Researcher: The binder covers a patch of loops and neighbouring helices on a thioredoxin domain-containing protein from Paramecium.

The target is: MNCLEINTQKDWLEYVVNNQRPVVVSFFAEWCAPCQKLNPQLIQEVEKNPEKWQLALVNVNNDELYDVVQQFAMAQVPSVCLFNMGTQTDSMKGYSERKIKSFLEKIRG

The starting minibinder is: MKRREEFKKAIRELRKDWSEFLPGYDADKQFDELEKAAEKAKTEEEFQKIFNSLFLLYKFFEGMLASLIAEAN

The two are predicted to dock like this:
Amino acid sequence: MNCLEINTQKDWLEYVVNNQRPVVVSFFAEWCAPCQKLNPQLIQEVEKNPEKWQLALVNVNNDELYDVVQQFAMAQVPSVCLFNMGTQTDSMKGYSERKIKSFLEKIRG
Amino acid sequence: MKRREEFKKAIRELRKDWSEFLPGYDADKQFDELEKAAEKAKTEEEFQKIFNSLFLLYKFFEGMLASLIAEAN
Repeated sequence: MNCLEINTQKDWLEYVVNNQRPVVVSFFAEWCAPCQKLNPQLIQEVEKNPEKWQLALVNVNNDELYDVVQQFAMAQVPSVCLFNMGTQTDSMKGYSERKIKSFLEKIRG
Repeated sequence: MKRREEFKKAIRELRKDWSEFLPGYDADKQFDELEKAAEKAKTEEEFQKIFNSLFLLYKFFEGMLASLIAEAN
């Protein structure tokens, strides 16, 4: 499985912190119209390279994940973080097709 | 009782500002849920959850508004 919605701290630890593959974490909310465009695009992109990286979706309104959201979402949605070996190595804020393409190209690295 | 009224007031004020400054980001469902929670809360744990949710929405309000202003200029 290359795309997972993170619902608990246990999910966060297992799929993001303890993951040996690069993980792209997308922070979203129901009230975020650009997130409705971004997340399907990220799902399509992760399916193109299923062995290289994984996608994690985090609902910022999920109070089980309050500390994660506070630490990583940058008080904005959409926001996207790249994690490598459990450590955040890059991030972006907002939505643009150009930004997304540039961000995902960094995973090769 | 006084604490409940303070939360209800804070939720109402943020909801008003959100509607005014972030009209493209419809958070009515989240504000409805917070208003219901503030009306029903009895325990310290329940009030703490309301505080955390409200604080998070306030942080996103400030962050989103700052981003929109920066993009307009």

How do they meet?

Modeller: The binder's first two helices and their connecting loop gather around target Trp31, while its third helix runs past target Tyr66, Val69 and the loop from Ala73 to Val77. All structures and binding effects here are computed, and none is measured.

Researcher: Binder Phe60, in the third helix, rests against target Trp31, Val60, Val69, Ala73, Ala75, Gln76 and Val77. Would F60R make the binder better?

Modeller: Probably not; it looks far worse. No reliable bound arrangement emerges, likely because a charge replaces an aromatic ring in a largely nonpolar pocket.

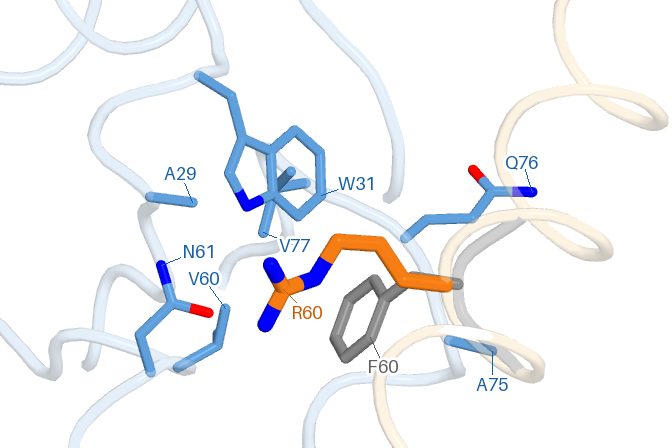
F60R, overlaid on the earlier pose near target Trp31, Val60 and Val77, with the old side chain gray, the new one orange and target residues blue. These views use one predicted model apiece and draw its polar contacts as dashes; some don't hold up in repeat predictions, and the text doesn't count them.

Researcher: Tyr25, in the binder's loop, lies against target Trp31, Cys32 and Pro34. Could Y25I cost the binder some grip?

Modeller: Yes, the predicted grip loosens, and the binder's placement becomes uncertain. Isoleucine probably cannot cover that surface as a broad ring does.

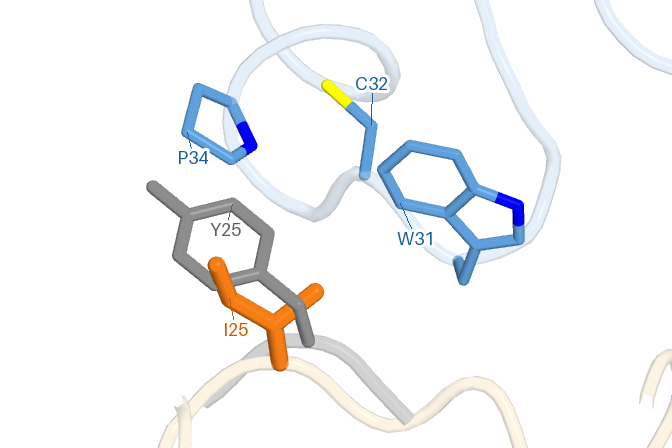
Y25I beside target Trp31, Cys32 and Pro34.

Researcher: Phe55, in the binder's third helix, only grazes target Tyr66 and Gln70. Does the F55D variant hold on as well as before?

Modeller: Yes, and even better, by prediction. Asp55 sits against target Tyr66 and hydrogen-bonds to it, plausibly a better use of this position. Binder Gln30 also gains a hydrogen bond to target Glu30, though binder Tyr25 leaves target Pro34. This variant becomes the reference, our best so far.

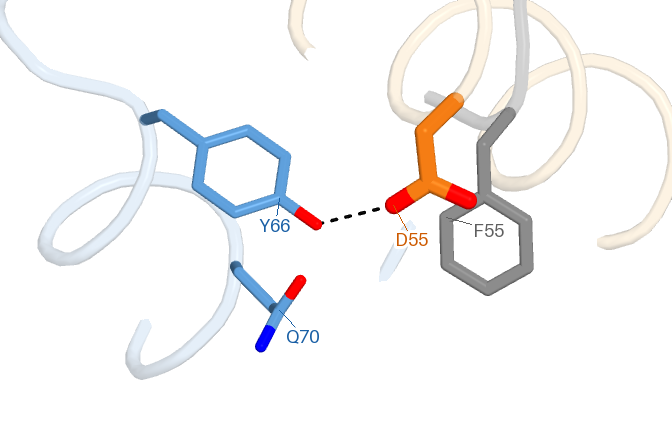
F55D with target Tyr66 and Gln70.

Researcher: Further along that helix, Met64 contacts target Trp31, Gln76 and Val77. Is binding gained or reduced with M64R?

Modeller: Greatly reduced, in the prediction, with no convincing complex. A long, charged side chain may fit poorly so near the nonpolar pocket.

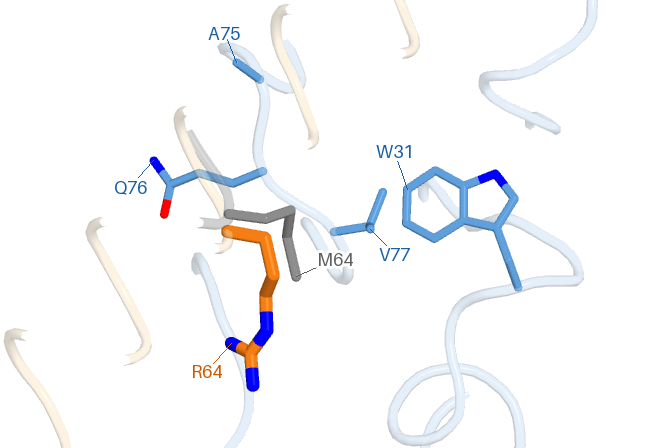
M64R near target Trp31, Gln76 and Val77.

Researcher: Binder Leu56, also in the third helix, leans on target Tyr66 and Val69. Can the L56R variant out-bind the reference?

Modeller: No, it is expected to fall short. Arg56 turns to a salt bridge with target Asp63, touches Asn61 and hydrogen-bonds to the Val60 backbone. These apparently do not repay the lost nonpolar packing.

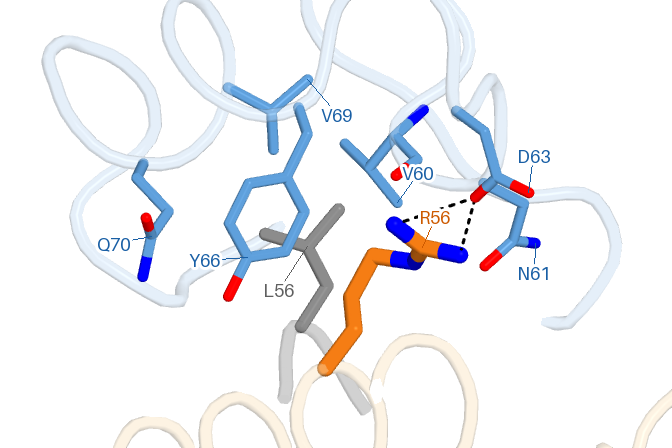
L56R among target Val60, Asn61, Asp63, Tyr66 and Val69.

Researcher: Gly63, in the same binder helix, just brushes target Ala75. Would G63R improve the binder?

Modeller: Probably not; it looks much worse, with no dependable binding position. The helix may pass too close to the target loop to admit arginine.

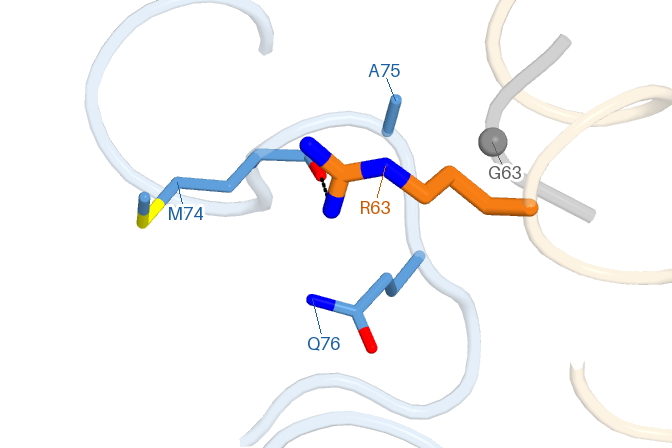
G63R beside target Met74, Ala75 and Gln76.

Researcher: The binder's loop residue Asp26 skims target Trp31, while its Lys59 and Ser67 hydrogen-bond to target Gln70 and Gln76, respectively. Could D26Q, K59R and S67T together weaken the grip?

Modeller: Yes, the modelled grip slackens. Gln26 still skims Trp31 and Thr67 keeps the Gln76 bond, but Arg59 only grazes target Gln70 and Ala75. The lost hydrogen bond may matter, though no single mutation can be blamed.

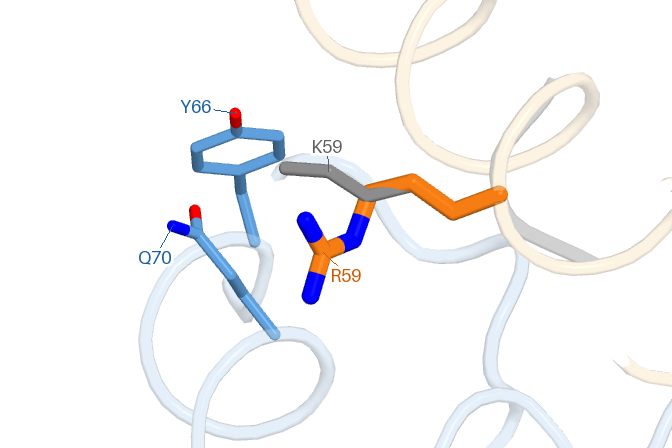
K59R with target Tyr66 and Gln70.

Researcher: Phe51, in the binder's third helix, has only faint contact with target Tyr66. Does the F51I variant hold on as well?

Modeller: Yes, about as well, by prediction. Ile51 makes no lasting contact, suggesting that this position contributes little. The reference keeps phenylalanine.

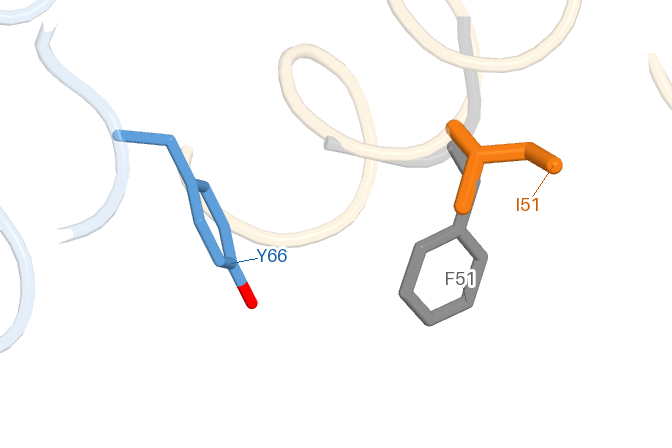
F51I near target Tyr66.

Researcher: Binder Ser67, late in that helix, hydrogen-bonds to target Gln76. Is binding gained or reduced with S67A alone?

Modeller: Gained, the prediction says. Ala67 hardly reaches Gln76, while binder Leu56 adds contact with target Gln70. Alanine favors helices, which may outweigh an exposed hydrogen bond. The reference takes on S67A.

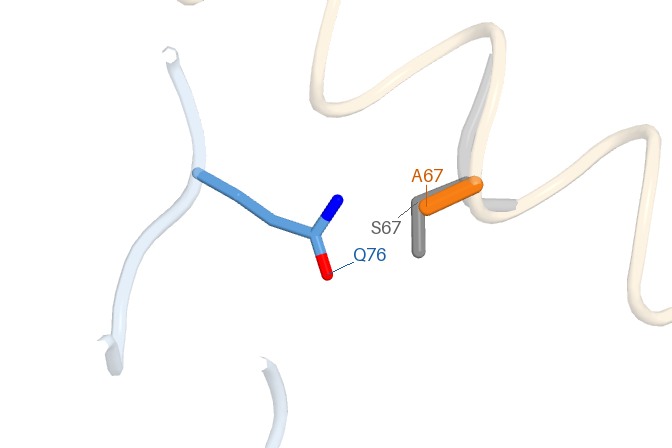
S67A beside target Gln76.

Researcher: Ala37, in the binder's second helix, has no regular target partner. Its Ser53 grazes target Asp63, and its Met64 contacts target Trp31, Gln76 and Val77. Can a variant with A37R, S53Q and M64N out-bind the reference?

Modeller: Yes, it is predicted to. Arg37 forms a salt bridge with target Asp63, and Gln53 hydrogen-bonds to that aspartate while touching target Asn61. Asn64 stays against Gln76 and hydrogen-bonds to the Val77 backbone. Binder Lys29 also pairs with target Glu30, and binder Tyr25 regains target Pro34. Better polar matching probably helps, but the credit cannot be divided. All three mutations join the reference.

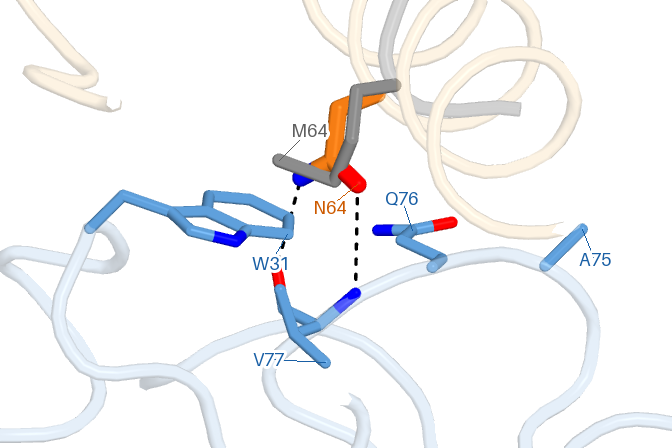
M64N with target Trp31, Gln76 and Val77.

Researcher: Binder Leu56 still rests on target Tyr66 and Val69. Would L56A make the binder better?

Modeller: Probably not; it looks worse. Ala56 scarcely reaches target Val60 and Tyr66, presumably leaving a gap where leucine sat.

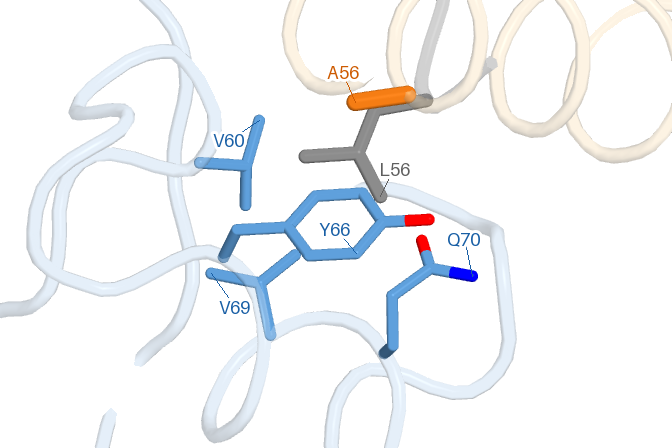
L56A near target Val60, Tyr66 and Val69.

Researcher: Binder Ala67 only brushes target Gln76. Could A67R cost some grip?

Modeller: Yes, the computed grip loosens. Arg67 hydrogen-bonds to target Gln76 and the Val77 backbone and touches target Gly94, while binder Lys29 loses its salt bridge to target Glu30. The contacts alone do not clearly explain the decline.

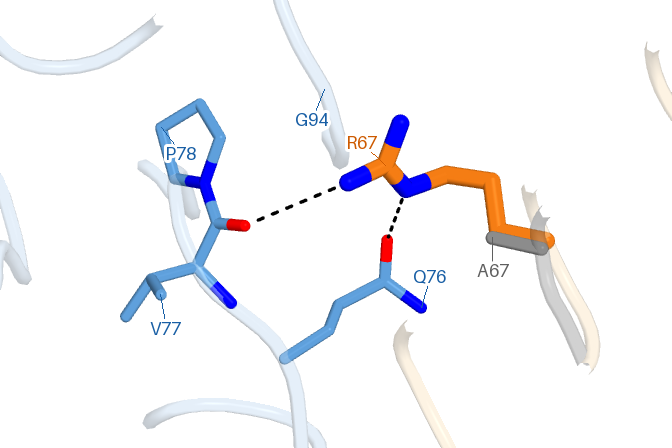
A67R with target Gln76, Val77, Pro78 and Gly94.

Researcher: Binder Gly63 now lightly touches target Ala75 and Gln76. Does the G63I variant hold on as well as before?

Modeller: No, its predicted hold is far weaker. Ile63 presses against both residues, but binder Phe60 loses target Val60 and Val69, and binder Tyr25 loses target Trp31. The bulk seems to lever the binder out of place, consistent with the arginine result here.

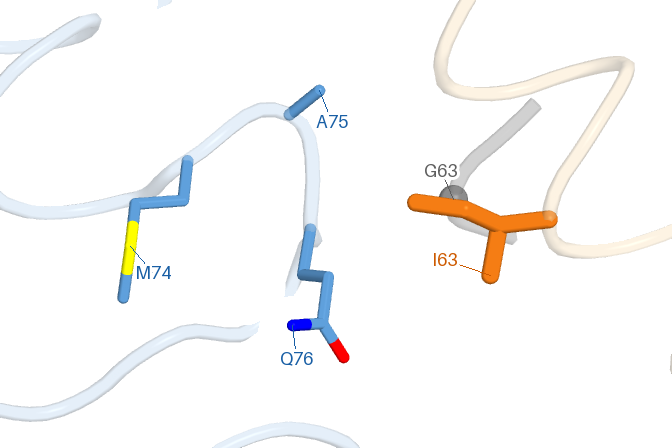
G63I beside target Met74, Ala75 and Gln76.

Researcher: Trp18, in the binder's first helix, lies against target Trp31. Its Lys29 pairs with target Glu30, and its Gln53 engages target Asn61 and Asp63. Is binding gained or reduced with W18P, K29A and Q53A?

Modeller: Sharply reduced, by prediction, and no trustworthy complex forms. Three interacting side chains disappear, and proline may disrupt the helix, but their effects cannot be separated.

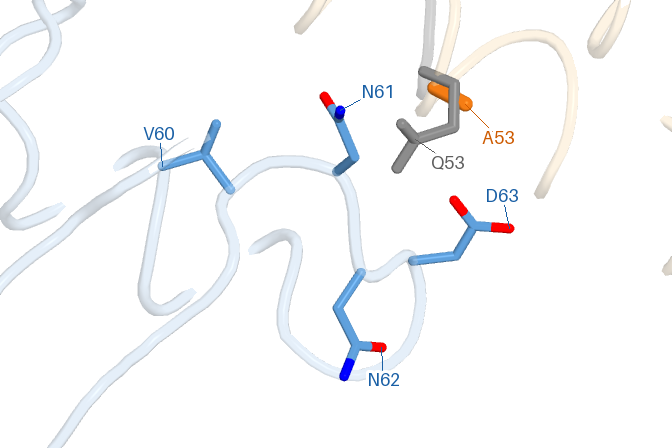
Q53A near target Val60, Asn61, Asn62 and Asp63.

Researcher: Binder Lys59, in the third helix, hydrogen-bonds to target Gln70. Can the K59G variant out-bind the reference?

Modeller: No, it falls short in the prediction. Gly59 only skims target Ala75, although binder Asp55 picks up a bond to Gln70. Losing lysine's reach and making the helix more flexible could both contribute.

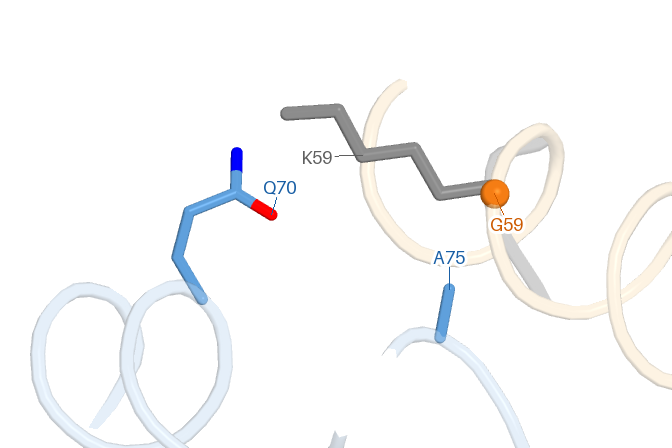
K59G with target Gln70 and Ala75.

Researcher: Would L56M, replacing the binder leucine against target Tyr66 and Val69, make the binder better?

Modeller: Probably not; it looks worse. Met56 keeps both contacts and adds target Val60, so lost packing is no explanation. Leucine's branched, less flexible shape may simply fit best among the residues tried.

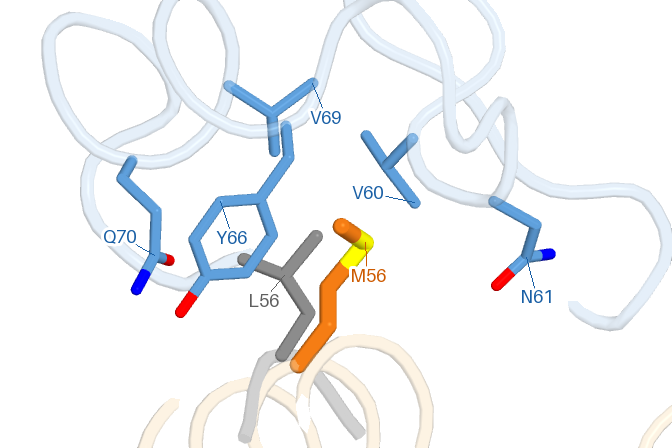
L56M among target Val60, Tyr66, Val69 and Gln70.

Researcher: Which design is best overall?

Modeller: The reference carrying A37R, S53Q, F55D, M64N and S67A. It is predicted to bind far better than the start, with a confidently modelled interface.

Its sequence is: MKRREEFKKAIRELRKDWSEFLPGYDADKQFDELEKRAEKAKTEEEFQKIFNQLDLLYKFFEGNLAALIAEAN

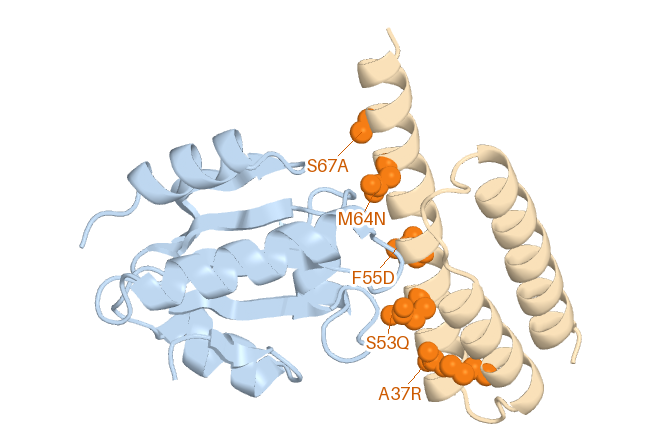
The final complex, with the target pale blue, the binder pale orange and side chains that differ from the start as orange spheres.

Researcher: What does this target want from a binder?

Modeller: The predictions favor an aromatic and nonpolar centre: binder Phe60 in the pocket lined by target Trp31, Val60, Val69 and Val77, binder Tyr25 over target Trp31, Cys32 and Pro34, and binder Leu56 against target Tyr66 and Val69. Binder Trp18 also covers Trp31, though it is never changed alone.

Around that centre they favor polar partners, with binder Asp55 bonding to target Tyr66 and binder Lys59 to target Gln70. Binder Arg37 and Gln53 facing target Asp63, and binder Asn64 at the target's Val77 backbone, are supported as a group.

They also favor keeping the binder small beside target Ala75 and Gln76, with glycine at 63 and alanine at 67. They argue against bulk at those positions, arginine at binder 56, 60 or 64, and extra contacts bought at the expense of the central packing.